Target, a DUF2188 domain-containing protein from Bradyrhizobium: MTKLPKYTLSHNDSRDRWELRQDKTRDLVKSFDTKADATAGGALSRALGKEGGSVKIEKISGGYQEERTFPRSADPRKSKG

Starting binder, a nanobody numbered sequentially along its chain: QVQLVESGGRLVQTGGSLRLSCAASGDTSNVYEMGWFRQAPGKEREFVAAINLKSGKTYYADSVAGRFTISRDNAKNTVALQMNSLKPEDTAIYYCAAMDVGNIDGNYRYWGQGTQVTVSS

All structures and outcomes here are computed predictions rather than laboratory measurements.

## Variant 1: Val101Tyr

Q: The binder's Val101, in CDR3, only grazes target Ser14 and Arg15. What does a tyrosine do here?

A: The swap brings a predicted loss, and the starting design remains the parent. The variant cannot be placed reliably on the target, though one possibility is that the ring is too bulky beside this target loop.

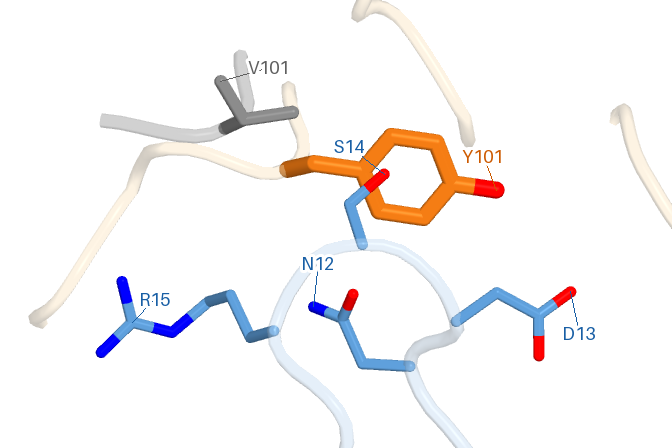
Val101Tyr beside target Ser14 and Arg15, with the old side chain gray, the new one orange and target residues blue. Each close-up shows one of several predicted models, with close polar atoms joined by dashes; the description keeps to bonds found in a majority of the models.

## Variant 2: Tyr32Arg/Lys57Gln/Asp100Glu

Q: In the binder, CDR1's Tyr32 rests against target Ser14, CDR2's Lys57 forms a salt bridge with target Glu58, and CDR3's Asp100 brushes target Arg15. How does swapping all three fare?

A: It is a predicted loss, so the parent stays. No dependable pose emerges. Glutamine cannot keep the salt bridge, and arginine may be repelled by target Arg15, but these effects cannot be separated.

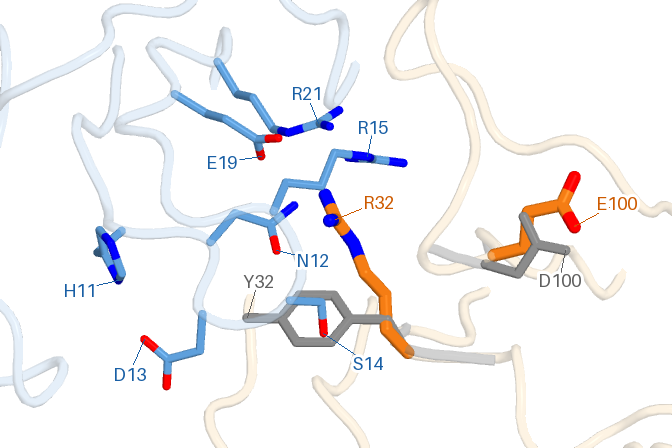
Tyr32Arg and Asp100Glu, laid onto the parent's pose, near target Ser14 and Arg15.

## Variant 3: Glu33Asp

Q: Binder Glu33, in CDR1, makes a salt bridge with target Arg26. What if the acid is one carbon shorter?

A: The result is a predicted gain, and this variant becomes the parent. Asp33 keeps the bridge while the pose shifts: binder Ala50 now meets target Arg26, and binder Asn52 and Ser55 hydrogen-bond to target Ser14 and Asp13, respectively. The shorter side chain probably draws CDR2 closer.

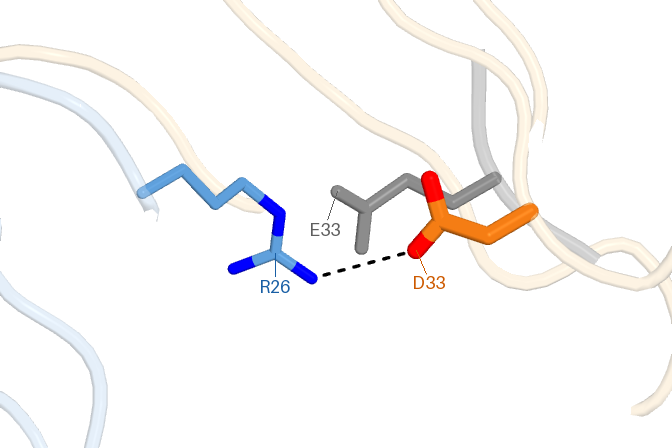
Glu33Asp beside target Arg26.

## Variant 4: Ala50Met/Asn52Ile/Asn103Asp

Q: In CDR2, Ala50 lies against target Arg26 and Asn52 hydrogen-bonds to target Ser14, while CDR3's Asn103 skims target Arg15. What comes of two hydrophobic residues and an acid?

A: A large predicted loss follows, with no reliable pose, and the parent is kept. Isoleucine's side chain cannot make the hydrogen bond and methionine may crowd target Arg26, although no single swap can be blamed.

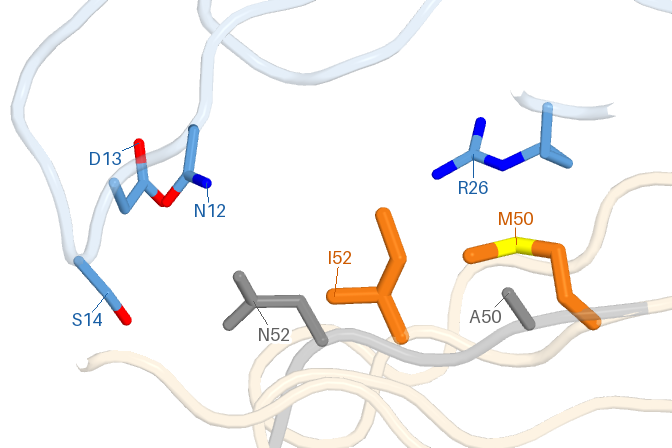
Asn52Ile and Ala50Met near target Ser14 and Arg26.

## Variant 5: Met99Glu/Asn107Ser

Q: Within CDR3, Met99 lightly touches target Arg21, and Asn107 hydrogen-bonds to the backbone of target Leu28. How do glutamate and serine compare?

A: They give a large predicted loss and are dropped. The complex is too uncertain to show new contacts. Serine may fall short of the backbone, or glutamate may be poorly accommodated where methionine sits.

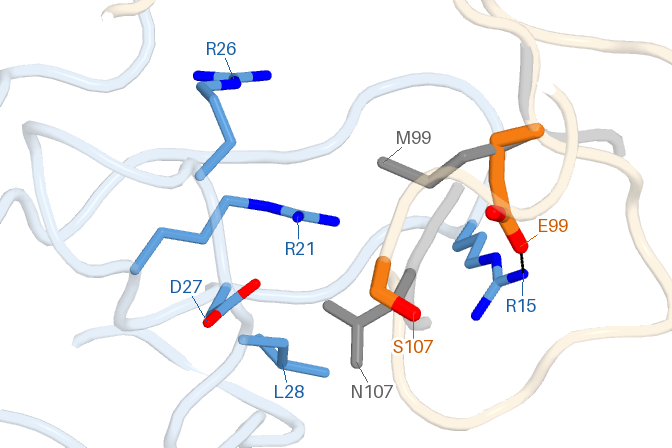
Asn107Ser and Met99Glu near target Arg21 and Leu28.

## Variant 6: Asp33Tyr

Q: Binder Asp33 pairs with the charge of target Arg26. What happens with an aromatic ring in its place?

A: The predicted loss is large, so Asp33 stays. No pose can be trusted, but tyrosine removes the negative charge and adds bulk, which suggests that a short acid suits this spot.

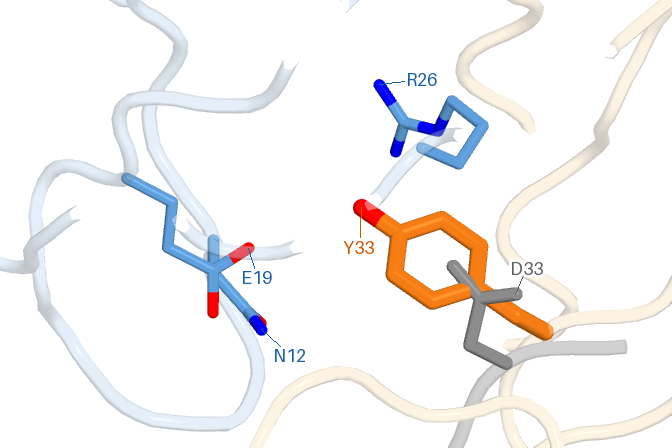
Asp33Tyr with target Asn12, Glu19 and Arg26.

## Variant 7: Tyr108Arg

Q: CDR3's Tyr108 leans on target Arg26 and hydrogen-bonds to it. How does arginine fare here?

A: It causes a large predicted loss, leaving the parent in place. The binder finds no convincing position, plausibly because a ring that packs well against arginine has become a charge that repels it.

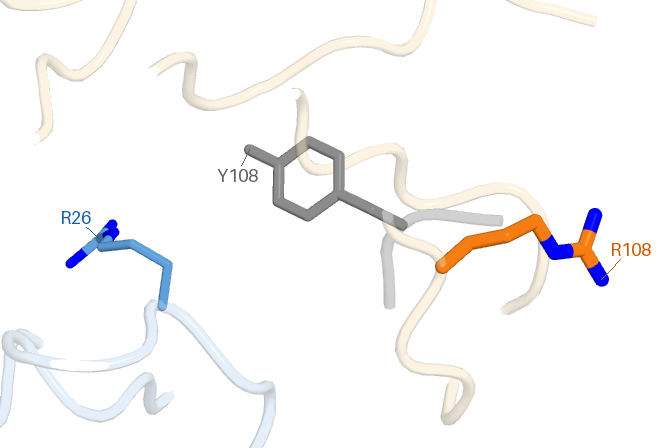
Tyr108Arg beside target Arg26.

## Variant 8: Lys54Leu

Q: CDR2's Lys54 makes only glancing contact with target Asp13 and Ser14. What does an uncharged leucine do?

A: The prediction is essentially unchanged, and the parent keeps Lys54. Leucine touches the same residues just as lightly, so this side chain seems to contribute little.

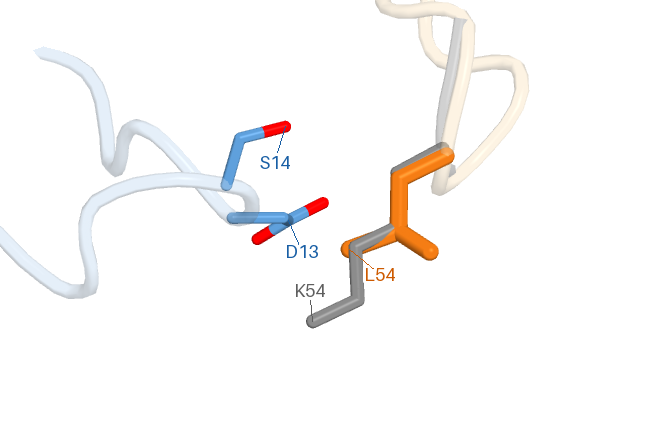
Lys54Leu beside target Asp13 and Ser14.

## Variant 9: Asn107Ser/Tyr108Gln

Q: Binder Asn107 bonds to the backbone of target Leu28, and binder Tyr108 holds target Arg26 through packing and a hydrogen bond. What if both become smaller polar residues?

A: The pair yields a predicted loss and is not kept. Neither new residue holds a steady contact. Binder Arg109 gains a salt bridge with target Asp27, but binder Tyr32 leaves target Arg15 and binder Gly106 loses its backbone bond to target Arg21. The new bridge apparently cannot make up for what is lost.

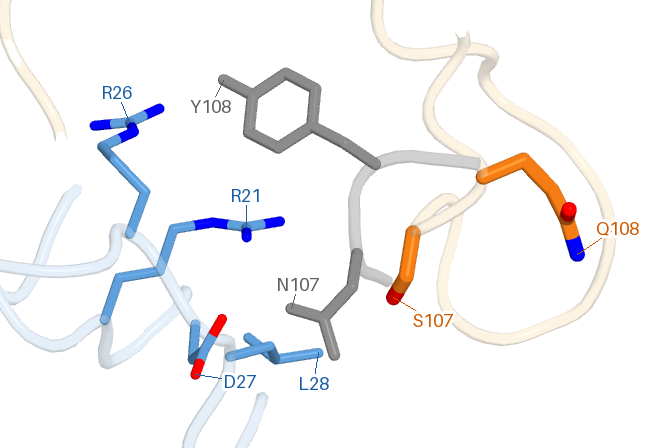
Asn107Ser/Tyr108Gln near target Arg26, Asp27 and Leu28.

## Variant 10: Ser55Tyr/Gly106Val

Q: CDR2's Ser55 touches and hydrogen-bonds to target Asp13, while the backbone of CDR3's Gly106 bonds to target Arg21. What does added bulk do at both?

A: The variant is predicted to be about level with the parent, which stays. Tyr55 keeps only the packing, and Val106 has no lasting contact. Binder Tyr32 gains a hydrogen bond to target Asn12, and binder Lys57 moves its salt bridge from target Asp13 to Glu58. These changes may roughly cancel.

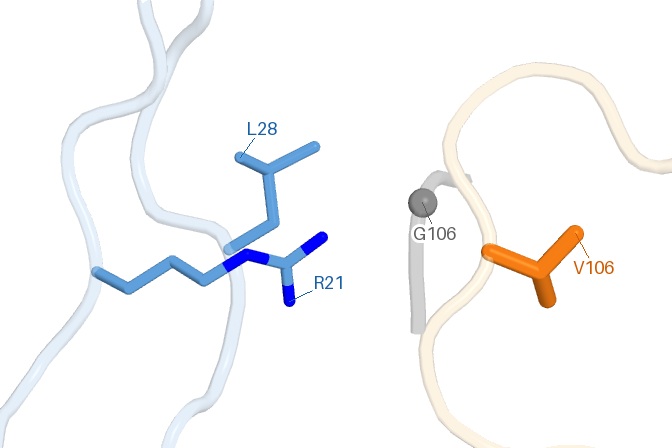
Gly106Val near target Arg21 and Leu28.

## Variant 11: Lys57Met/Tyr108Lys

Q: Binder Lys57 bridges to target Asp13 and bonds to the backbone of target His11, while binder Tyr108 engages target Arg26. What follows from removing one lysine and adding another?

A: The outcome is a large predicted loss without a credible pose, and neither swap is kept. Methionine cannot make lysine's polar contacts, and Lys108 may repel target Arg26. Either could be responsible.

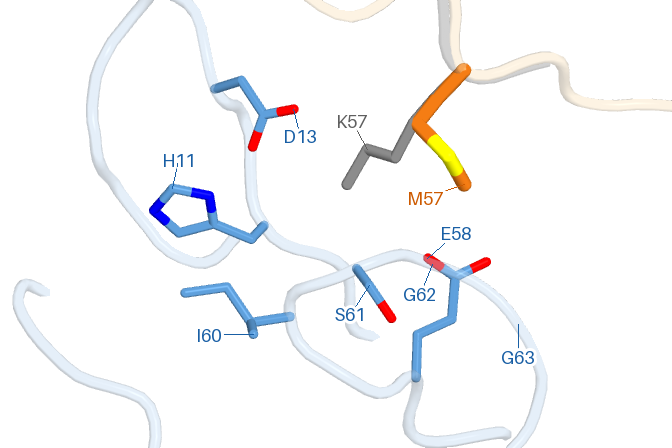
Lys57Met, laid onto the parent's pose, near target His11, Asp13 and Glu58.

## Variant 12: Ala50Met/Lys57Asp

Q: In CDR2, Ala50 contacts target Arg26, and Lys57 reaches target His11 and Asp13. What if the first grows and the second reverses its charge?

A: The parent stays, as this is a large predicted loss with no settled pose. An aspartate near target Asp13 and Glu58 is probably repelled, though crowding by methionine could also contribute.

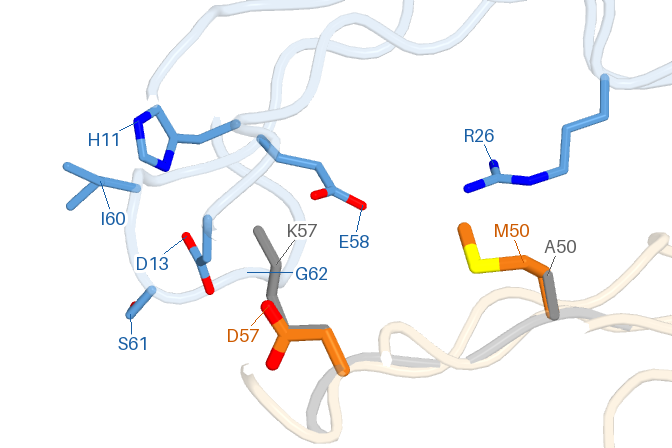
Lys57Asp and Ala50Met, laid onto the parent's pose, near target Asp13, Arg26 and Glu58.

## Variant 13: Met99Glu/Asn103Asp/Asn107Ser

Q: In CDR3, Met99 grazes target Arg21, Asn103 grazes target Arg15, and Asn107 bonds to target Leu28's backbone. How do two acids and a serine perform?

A: They produce a large predicted loss and are discarded. There is no reliable pose to inspect, but Met99Glu/Asn107Ser already fares similarly, and adding Asn103Asp does not rescue it.

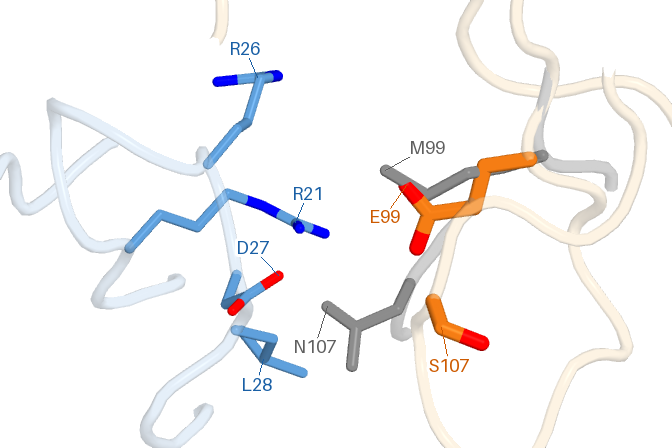
Asn107Ser and Met99Glu, laid onto the parent's pose, near target Arg21 and Leu28.

## Variant 14: Tyr32Ile/Tyr59Thr

Q: CDR1's Tyr32 lies against target Ser14 and Arg15, and CDR2's Tyr59 against target Arg26. What happens when both rings give way to smaller, branched side chains?

A: A large predicted gain makes this the new parent. Ile32 keeps both packing partners, while Thr59 hardly reaches target Arg26. The contacts do not explain the gain, though less bulk may allow a closer fit.

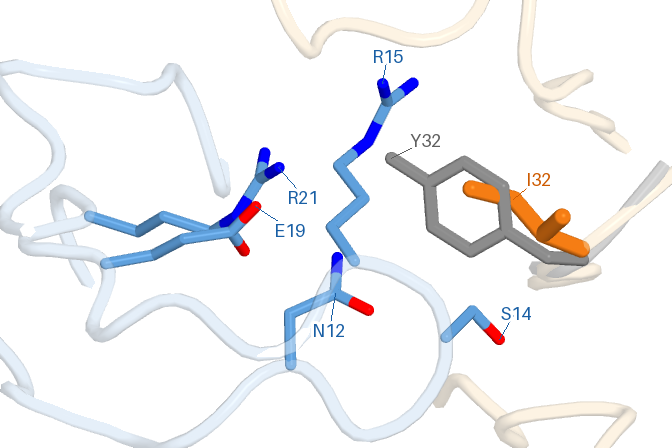
Tyr32Ile beside target Ser14 and Arg15.

## Variant 15: Ile32Tyr/Gly106Ser/Asn107Ser

Q: Binder Ile32 rests on target Ser14 and Arg15. In CDR3, Gly106's backbone bonds to target Arg21, and Asn107 bonds to target Leu28's backbone. What does restoring tyrosine alongside two serines do?

A: It leads to a large predicted loss, and the parent stands. Tyr32 packs against the same residues, and Ser106 keeps the backbone bond while adding hydrogen bonds to target Arg15 and Glu19. However, Ser107 has no steady partner, and framework Asp62 loses its salt bridge with target Lys56. The added bonds appear to be outweighed.

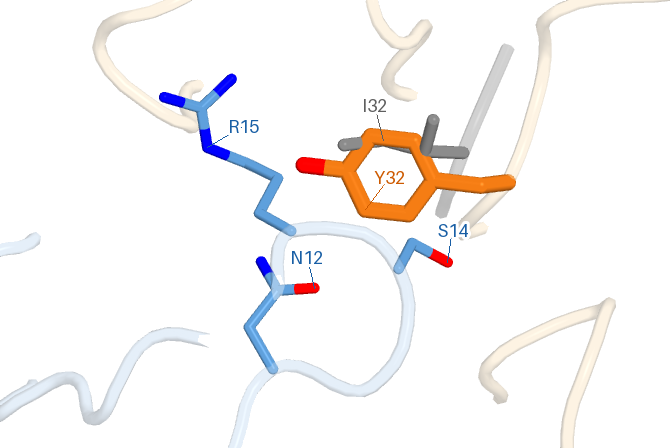
Ile32Tyr near target Asn12, Ser14 and Arg15.

## Variant 16: Ile32Tyr

Q: What if binder Ile32, against target Ser14 and Arg15, is the only residue swapped?

A: This gives a predicted loss, so Ile32 stays. Tyrosine keeps the packing and even adds a hydrogen bond to target Arg15, suggesting that shape matters more here. The loss is milder than in variant 15, so the two serines together probably carry a cost of their own.

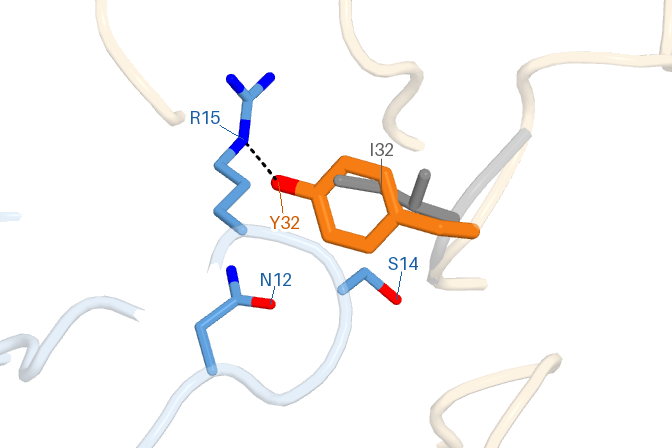
Ile32Tyr as a single swap, beside target Ser14 and Arg15.

## Variant 17: Thr59His/Val101Leu/Asn103Asp

Q: Binder Thr59 scarcely meets target Arg26, while CDR3's Val101 and Asn103 now hydrogen-bond through their backbones to target Arg15. How do histidine, leucine and aspartate compare?

A: Together they bring a predicted gain and are carried forward. His59 packs against target Arg26 and hydrogen-bonds to Glu58 on a target strand, while Leu101 and Asp103 keep the backbone bonds. Histidine's contacts may help, as may an acid near target Arg15, but no swap is tested alone.

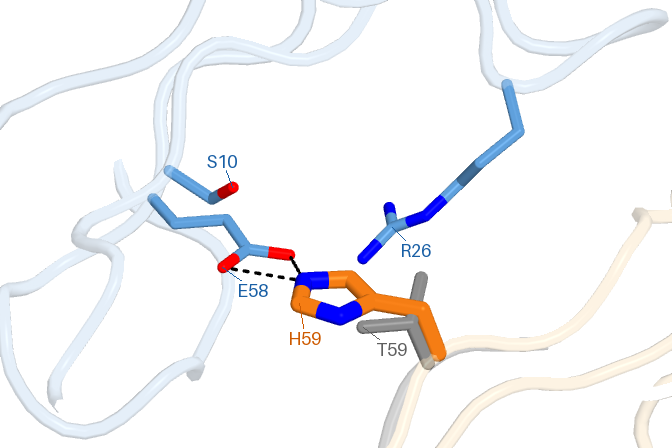
Thr59His with target Ser10, Arg26 and Glu58.

## What this target wants

The best design carries Tyr32Ile/Glu33Asp/Tyr59His/Val101Leu/Asn103Asp. It shows a large predicted gain over the start, with a confidently modelled interface.

Final sequence: QVQLVESGGRLVQTGGSLRLSCAASGDTSNVIDMGWFRQAPGKEREFVAAINLKSGKTHYADSVAGRFTISRDNAKNTVALQMNSLKPEDTAIYYCAAMDLGDIDGNYRYWGQGTQVTVSS

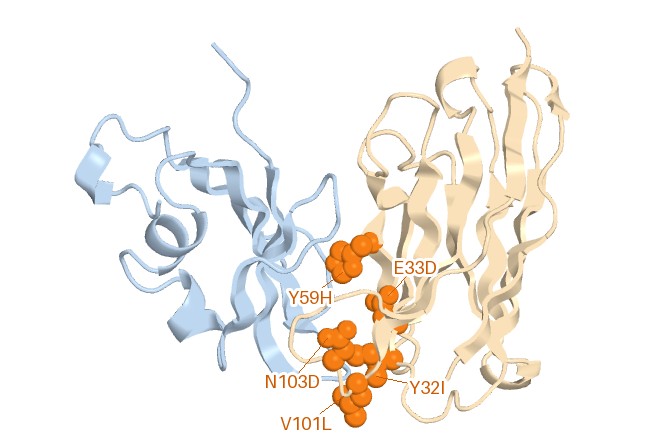
The final complex, with the target pale blue, the binder pale orange and side chains that differ from the start as orange spheres.

The predictions favor surrounding target Arg26 with rings, here the binder's framework Phe37 and Phe47 together with His59 and Tyr108. At binder position 33 they prefer aspartate to glutamate or tyrosine, although its salt bridge is not among the final contacts.

Along the target loop from Asp13 to Arg15, they favor a compact hydrophobic side chain at binder position 32, hydrogen bonds from binder Asn52 and Ser55, and a CDR3 backbone that meets target Arg15 through residues 100, 101 and 103. A positive charge suits binder position 57, where lysine pairs with target Asp13 and bonds to the backbones of target His11 and Ile60. Binder Gly106 and Asp62 add links to target Arg21 and Lys56, respectively.

The predictions argue against a positive charge at binder position 108 and tyrosine at 32, 33 or 101. Variants that replace binder Lys57, or include Ala50Met, Met99Glu or Asn107Ser, also lose, though these swaps are tested only in combination. Overall, the predictions appear to favor fit and matching charge over simply adding hydrogen bonds.